An antibody Fv against a Frankiaceae helicase

An arginine on a helix of the target lay at the centre of this site, offering a binder both a positive charge and a long side chain to lie against. The target was a helicase from Frankiaceae, possibly a single domain of it, and the binder was an antibody Fv. All structures here were computational predictions, and all outcomes were calculated from the modelled interface rather than measured.

Target sequence: MNNEPQIAAADRARRRERLEHSVQQLSDAQVQADEDEFRLGLAALREFSHNHGHTRVPDGQLDPSGFPLATWVAGQRVAHLEDRLPPARRSALERIPGWQWEPATQR

Starting design: VH: QVQLVQSGAEVKKPGASVKVSCKASGYTFTFYTIHWVRQAPGQGLEWMGEIFPYGGGANYNEKFKSRVTMTRDTSTSTVYMELSSLRSEDTAVYYCARDTDEFVLPLWGQGTTVTVSS VL: DIQMTQSPSSLSASVGDRVTITCRASQGVKNFLAWYQQKPGKAPKLLIYSASSLQTGVPSRFSGSGSGTDFTFTISSLQPEDIATYYCQQYSGYPWTFGQGTKLEIK

Predicted structure:
């Protein structure tokens, strides 16, 4: 009549399952946050391109909403240079009017 | 459910204005551009312009630029298209549509019929 | 403005036929070309983007090809539900422009 070891094992299995589910949800949230940042950067860059006729975002300036567009753009260019930029993101950036991977940055 | 829902049909007299709404739901409103496309009865599709919900700017087809205003309200996830000085040739179905990273229009509203008659 | 000219303006075909519609741009649009299907009283439906990429959920009997100024849309085996008007659209330059449409009927 002593089921203590089996009850304790079932409790540990439930705790492990909840923890694994929580870790998976955090990983999913990080993937979504990365996609959301790309979408936000792309939206900001599209409007910048429309307003200025180019994509040479001034260093250190934030756009009106506080998004660090210059830093984000530089990050996309570095990712491309290092072959880390997914093809879909490369294509999305290349469609923006005035986009250049190497914008004549003669330093 | 990702969708765009437009305001109902309008009947207007020449010289009036019309303001059509397009409410977005099921996605983050500021991530994508909303376009307006119209179609006169029995005719093809005509691009009127786009609004950038991120900053609220708009890019208009020059044909309409003097008569069209596009605005957005981020608190209600809604865009508006106002066409002034209406003429009989403005009789059409007016669509809002959302673009993608590929700059194409996979998501369309149901359309708003605007009839301009004396 | 970039003018988009579709051929033919209308056609009739039988179920099972291969249907081809062409679209010509007045100047180069690279691969920034989409195809839409529109049924009476309905909004247009995106079928093809980037000249040849099939939109998610679109049957594989639909395809597109071409680049620059000359584009082709094909239905490999016409189905009864394909009765519609088909539009090409360029998104390479502003204003975005559509072809005049091709009305497809079934005999």

Numbering is sequential along each chain rather than by an antibody scheme. Binder residues are marked heavy or light, and unmarked residues belong to the target.

In the starting model the central arginine, R46, formed salt bridges with heavy E50 and heavy D99, hydrogen bonded to heavy T33, and lay against heavy F52 and heavy F103. To one side, heavy F31, heavy Y32 and heavy D101 surrounded R39. To the other, the CDR-H2 backbone hydrogen bonded to E47 and H50. The light chain reached R95. Each mutant was made from the best design so far, called the parent sequence, and compared with it.

Next to the parent sequence, the heavy H35D + heavy G57Y mutant was predicted to bind worse. Heavy H35 had only grazed R46, while heavy G57 in CDR-H2 had made a backbone hydrogen bond to E47. The mutant could not be placed reliably on the target, so its contacts were unknown. A tyrosine may have crowded the loop's close approach, but the new charge at heavy 35 could also have been responsible.

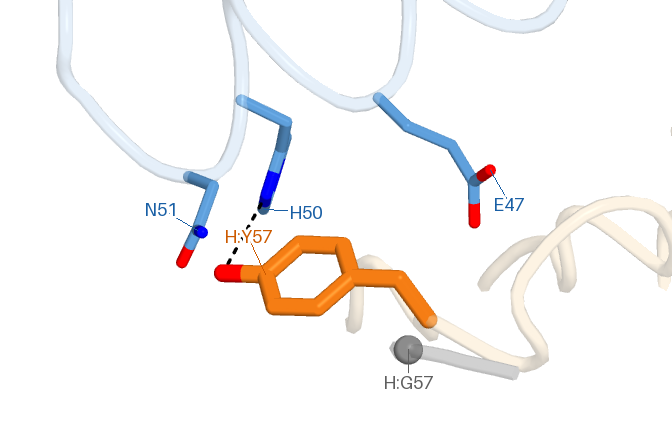
Heavy G57Y is shown near E47, H50 and N51, with the old side chain gray, the new one orange and the target's residues blue. Here and below, any dashes link polar atoms that lie close in one sampled model; the description keeps to bonds found in a majority of the models.

Carrying heavy T33D + heavy G55N, the binder formed a far weaker predicted interaction than the parent sequence. Heavy T33 in CDR-H1 had hydrogen bonded to R46, and the backbone of heavy G55 to E47. Again no dependable arrangement emerged. An aspartate might have crowded the acids already around R46, or the CDR-H2 turn might have needed glycine's flexibility.

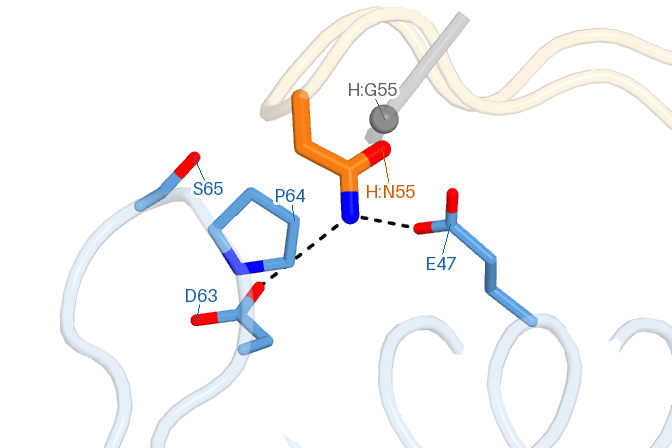
Heavy G55N is shown with E47, D63, P64 and S65.

In silico, heavy D101P + light F32A lowered the expected affinity. Heavy D101 in CDR-H3 had paired with R39 and touched L42 and A92, whereas the proline rested against F38 and R39 with no charge to offer. Light F32 had lain against R95, which the alanine scarcely reached, and the hydrogen bond from light S50 to R95 disappeared. Both flanking arginines lost partners, so either edit could have carried the cost.

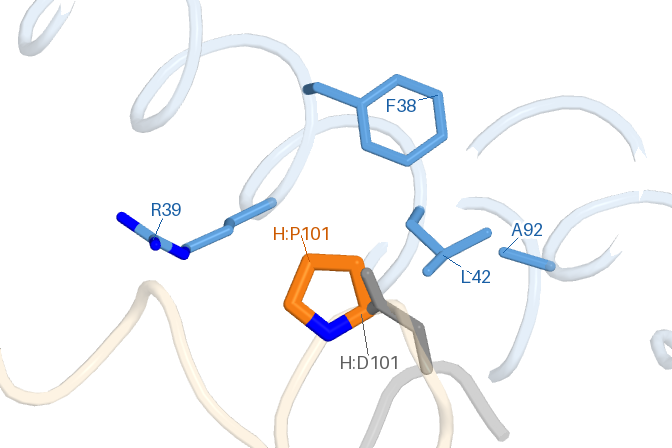
Heavy D101P is shown with F38, R39, L42 and A92.

The binder bearing heavy G57S + light S92N was predicted to stick to the target better than the parent sequence. The serine kept the backbone hydrogen bond to E47, nestled against that residue, and added hydrogen bonds to E47 and N51. The backbone of heavy G56 also engaged E47, although light S50 let go of R95. Light 92 made no consistent contact in either form, so the small hydroxyl side chain at heavy 57 was the likelier source of the gain, though it was not tested alone. Both edits entered the parent sequence.

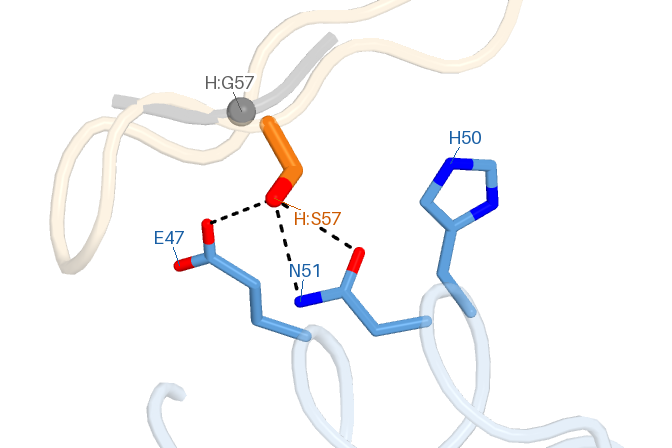
Heavy G57S is shown with E47, H50 and N51.

Beside this new parent sequence, the heavy F31Y mutant was modelled to bind about equally well. Either ring covered D36, R39 and L40 from CDR-H1, and the added hydroxyl found no hydrogen-bond partner on the target. The edit was not kept.

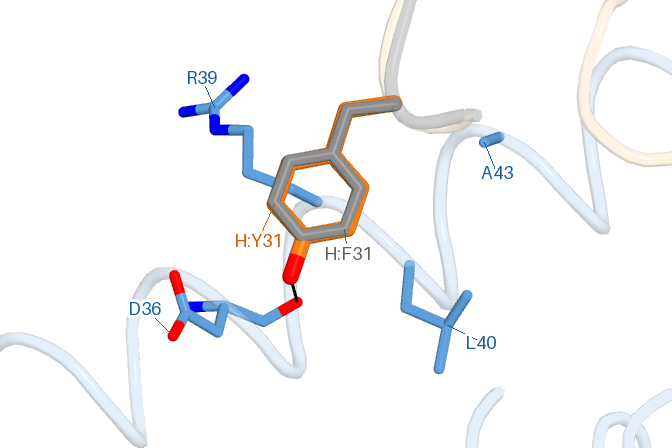
Heavy F31Y is shown with D36, R39, L40 and A43.

With heavy F31K, the computed interaction was far weaker than that of the parent sequence. The lysine formed a salt bridge with D36 and still touched R39, and heavy Y54 gained contact with S65, but heavy 31 no longer reached L40. An exposed ion pair was apparently a poor exchange for a ring covering nonpolar surface, particularly as it put a positive charge beside R39.

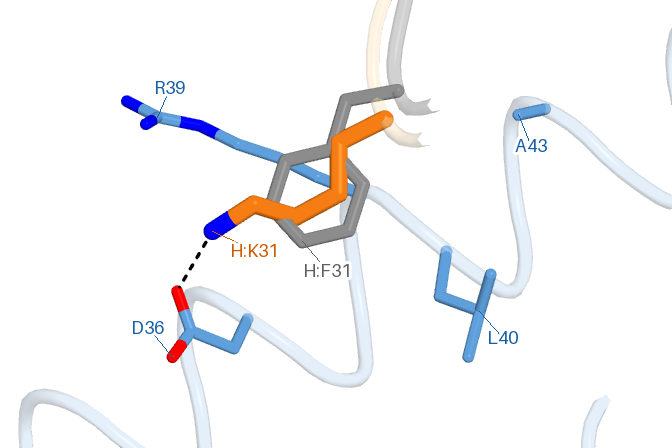
Heavy F31K is shown with D36, R39, L40 and A43.

Heavy T100Y + heavy F103D left the predicted affinity essentially unaltered. Heavy 100 stayed marginal, the tyrosine merely brushing R39 and R46. Heavy F103 had lain against R46 and R95, and the aspartate made a salt bridge with R95 instead. Heavy D101 and heavy E102 took up contact with R46 as heavy T33 and heavy E50 lost their polar links to it, and heavy Y32 lost its bond to R39. The gains and losses seemed to cancel, and the parent sequence was retained.

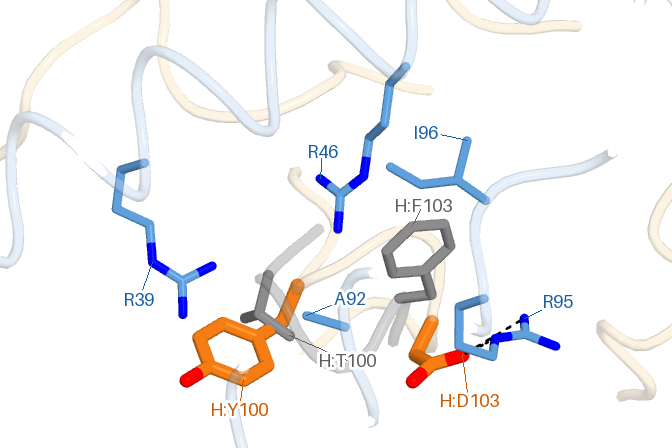
Heavy F103D and heavy T100Y are shown with R39, R46, A92, R95 and I96.

The binder bearing heavy D99N was expected to hold the target about as well as the parent sequence. Turning this CDR-H3 acid into an amide removed its salt bridge with R46, and the hydrogen bond from heavy T33 went too. That ion pair appeared dispensable, perhaps because forming it barely repaid the cost of stripping water from the charges. The edit was set aside.

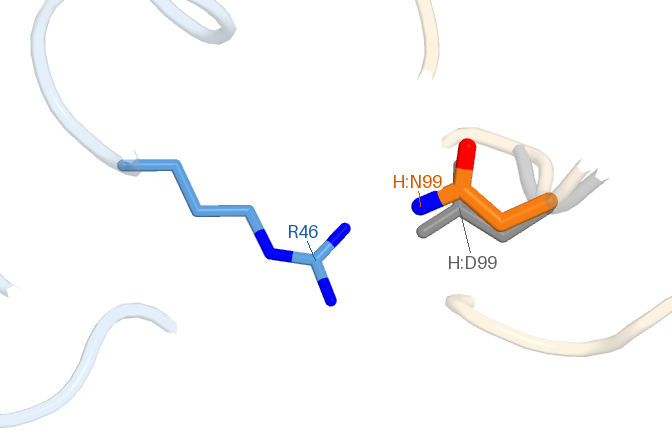
Heavy D99N is shown with R46.

Compared with the parent sequence, the heavy F52L + heavy Y54F mutant was predicted to bind worse. Heavy F52 had spanned R46, E47 and H50, and the leucine fell short of H50. At heavy 54 the ring remained against L40, A44 and D63 and also met A43 and E47, but without its hydroxyl it could not hydrogen bond to D63 and S65 in the target's loop. The salt bridge from heavy E50 to R46 and the contact of heavy N59 with H50 were also lost. This mutant alone could not apportion the cost.

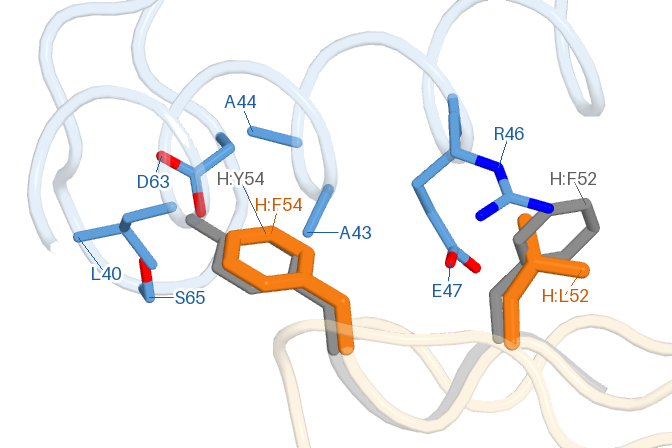
Heavy Y54F and heavy F52L are shown with L40, A43, A44, R46, E47, D63 and S65.

Carrying heavy F31W + light Y94L, the binder formed a modelled interaction that roughly matched that of the parent sequence. The tryptophan covered D36 and R39 but not L40, while light 94 gave up only a glancing contact with P97. Heavy Y54 gained A43 and heavy D101 gained A92, as the links from heavy Y32 to R39 and heavy E50 to R46 lapsed. Since tryptophan also missed L40, that contact alone was unlikely to explain the lysine result, and an uncharged aromatic face seemed to matter more. Neither edit was kept.

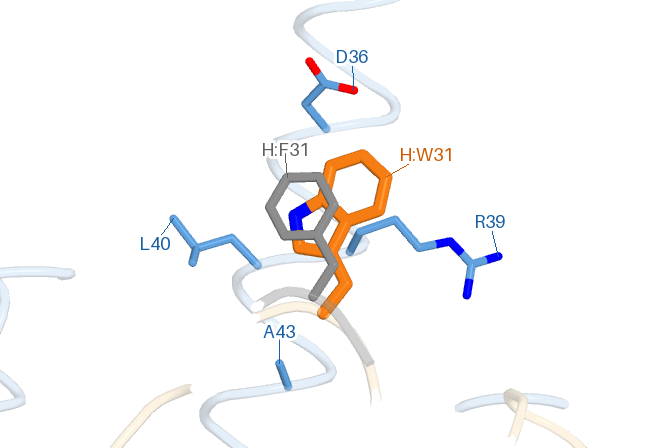
Heavy F31W is shown with D36, R39, L40 and A43.

In silico, heavy S57R sharply reduced the expected affinity. The serine had bonded to E47 and N51, and with arginine the complex had no trustworthy geometry. Although a positive charge might seem suited to E47, the result suggested a lack of room. Glycine and serine had both been accommodated here, whereas both mutants with a large side chain lacked a settled binding mode.

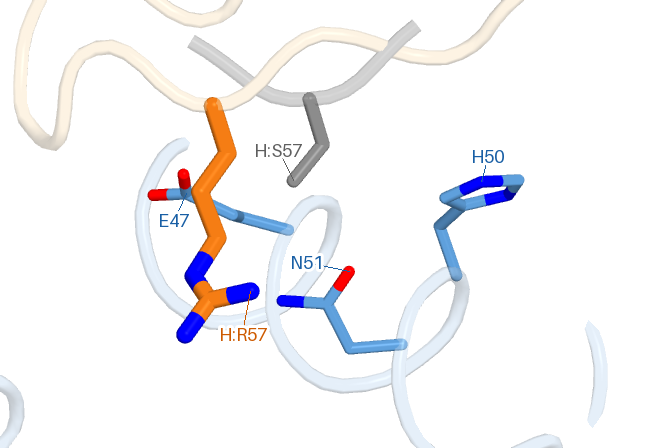
Heavy S57R is shown with E47, H50 and N51.

The binder bearing heavy A58S + heavy D99Y was predicted to stick about as well as the parent sequence. Heavy 58 bonded to H50 through its backbone, which serine did as readily as alanine. The tyrosine lay against R46 in place of the salt bridge. Heavy D101 gained a salt bridge and a backbone hydrogen bond with R95, while heavy Y32, heavy T33 and heavy E50 lost their polar links to R39 and R46. Once more the charge at heavy 99 appeared optional, and the parent sequence stood.

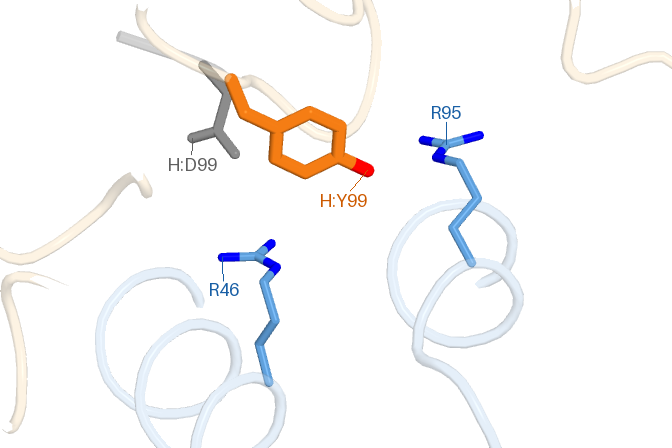
Heavy D99Y is shown with R46 and R95.

Next to the parent sequence, the heavy T30I + heavy T33G mutant was computed to bind better. Heavy T30 had skimmed A43, and the isoleucine skimmed L40 as well. The glycine gave up the hydrogen bond to R46 and hardly touched it. Elsewhere heavy Y54 gained contact with A43, and heavy D101 with A92. These small changes did not clearly explain the gain, and neither edit could be credited alone. Both were carried forward.

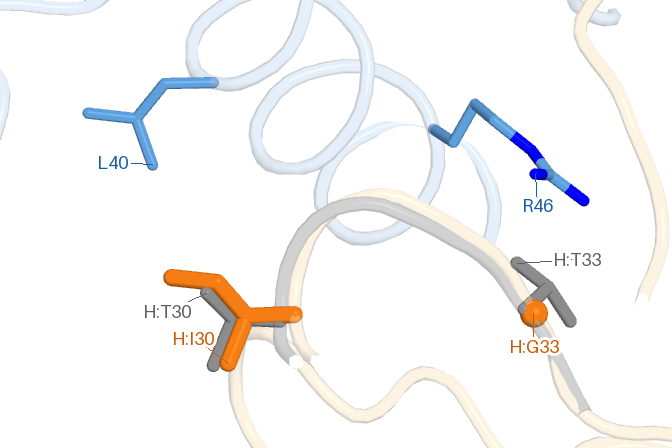
Heavy T30I and heavy T33G are shown with L40 and R46.

With heavy F52L alone, the predicted interaction was comparable to that of the updated parent sequence. The leucine again kept R46 and E47 and missed H50. Heavy N59 also left H50, but heavy S57 came against it, and heavy Y54 reached E47. This pointed to the missing hydroxyl of heavy Y54 as the likelier cost in the earlier pair, although the parent sequence had since changed. The phenylalanine was retained.

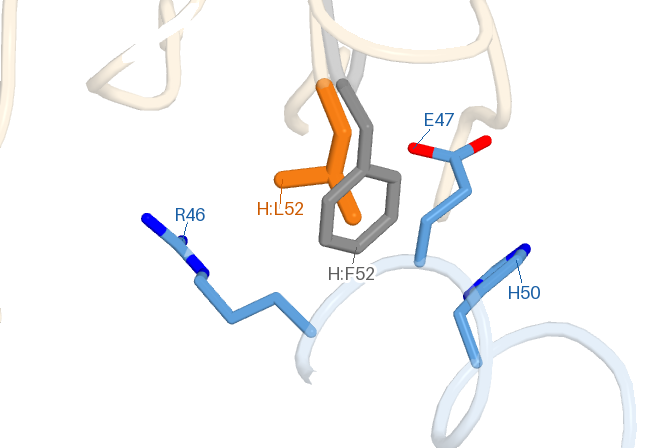
Heavy F52L is shown with R46, E47 and H50.

Heavy G33N raised the predicted affinity. Where glycine had scarcely reached R46, the asparagine fitted against it, though without a hydrogen bond, and heavy D101 lost its contact with A92. A neutral amide probably filled the space beside the arginine without adding to the nearby negative charge, as the aspartate tried earlier would have done. The edit joined the parent sequence.

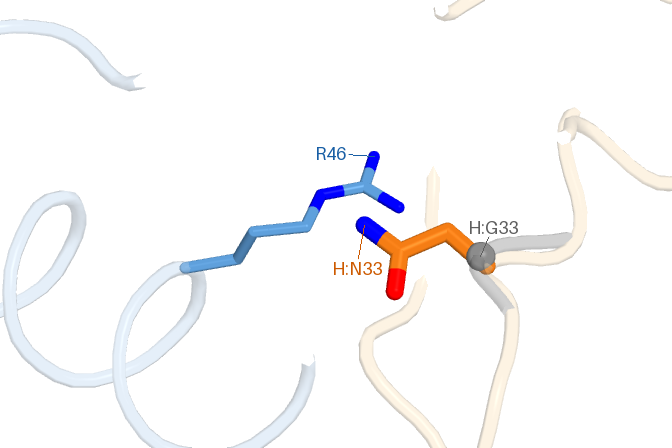
Heavy G33N is shown with R46.

The binder bearing heavy Y32D + heavy F52S was expected to hold the target far worse than the parent sequence. The aspartate turned a hydrogen bond with R39 into a salt bridge, and the serine hydrogen bonded to E47. However, the broad contact of heavy F52 with R46, E47 and H50 vanished, as did the backbone bonds from heavy G55, heavy G56 and heavy S57 to E47. Since leucine had been tolerated, nonpolar bulk at heavy 52 plausibly supported that loop, though the loss of the heavy Y32 ring may have contributed. Both edits were discarded.

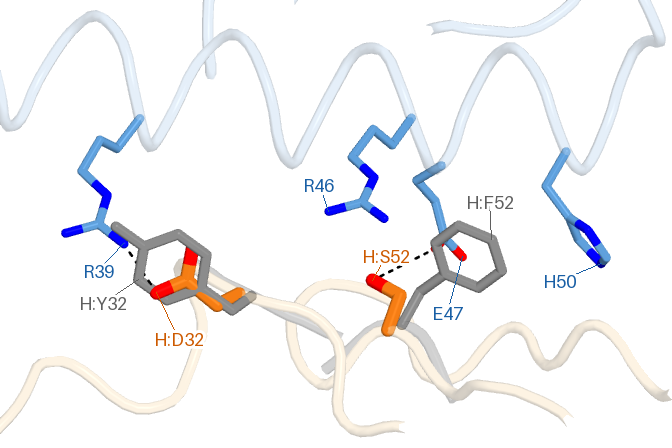
Heavy F52S and heavy Y32D are shown with R39, R46, E47 and H50.

The best design overall differed from the start by heavy T30I + heavy T33N + heavy G57S + light S92N. It was predicted to bind far better than the starting design, and its interface was modelled with confidence.

Final design: VH: QVQLVQSGAEVKKPGASVKVSCKASGYTFIFYNIHWVRQAPGQGLEWMGEIFPYGGSANYNEKFKSRVTMTRDTSTSTVYMELSSLRSEDTAVYYCARDTDEFVLPLWGQGTTVTVSS VL: DIQMTQSPSSLSASVGDRVTITCRASQGVKNFLAWYQQKPGKAPKLLIYSASSLQTGVPSRFSGSGSGTDFTFTISSLQPEDIATYYCQQYNGYPWTFGQGTKLEIK

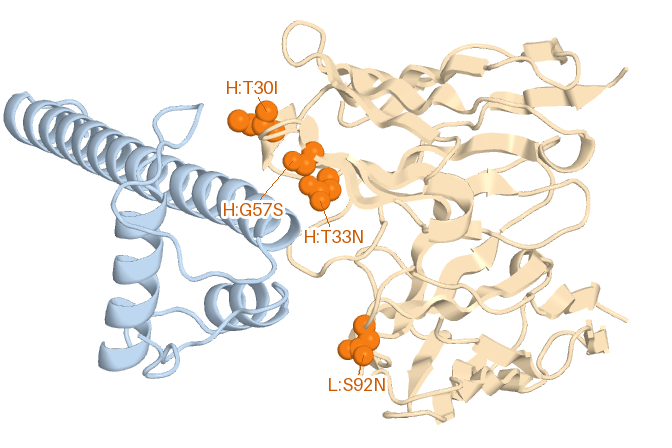
The whole final complex is shown with the target pale blue, the binder pale orange and the side chains that differ from the start as orange spheres.

The predictions favored a binder that enclosed R46 and held the CDR-H2 backbone close to E47 and H50. Around R46, they favored asparagine at heavy 33 and a sizeable nonpolar side chain, phenylalanine or leucine, at heavy 52. The acids at heavy 50 and heavy 99 remained in the final design, but the latter could be replaced with little predicted effect. Beside E47 and N51, heavy 57 was best small and able to hydrogen bond, with the glycines at heavy 55 and heavy 56 left in place.

On the flanks, the models preferred an aromatic ring at heavy 31 over D36 and R39, and probably a tyrosine at heavy 54 to reach D63 and S65. Heavy D101 against R39 and light F32 against R95 seemed worth keeping, though they were only changed together. The changes to avoid were bulk at heavy 57, lysine at heavy 31 and, less certainly, a small polar residue at heavy 52 or an acid at heavy 33. Despite the many charges on this site, no mutant that gained a salt bridge was predicted to bind better.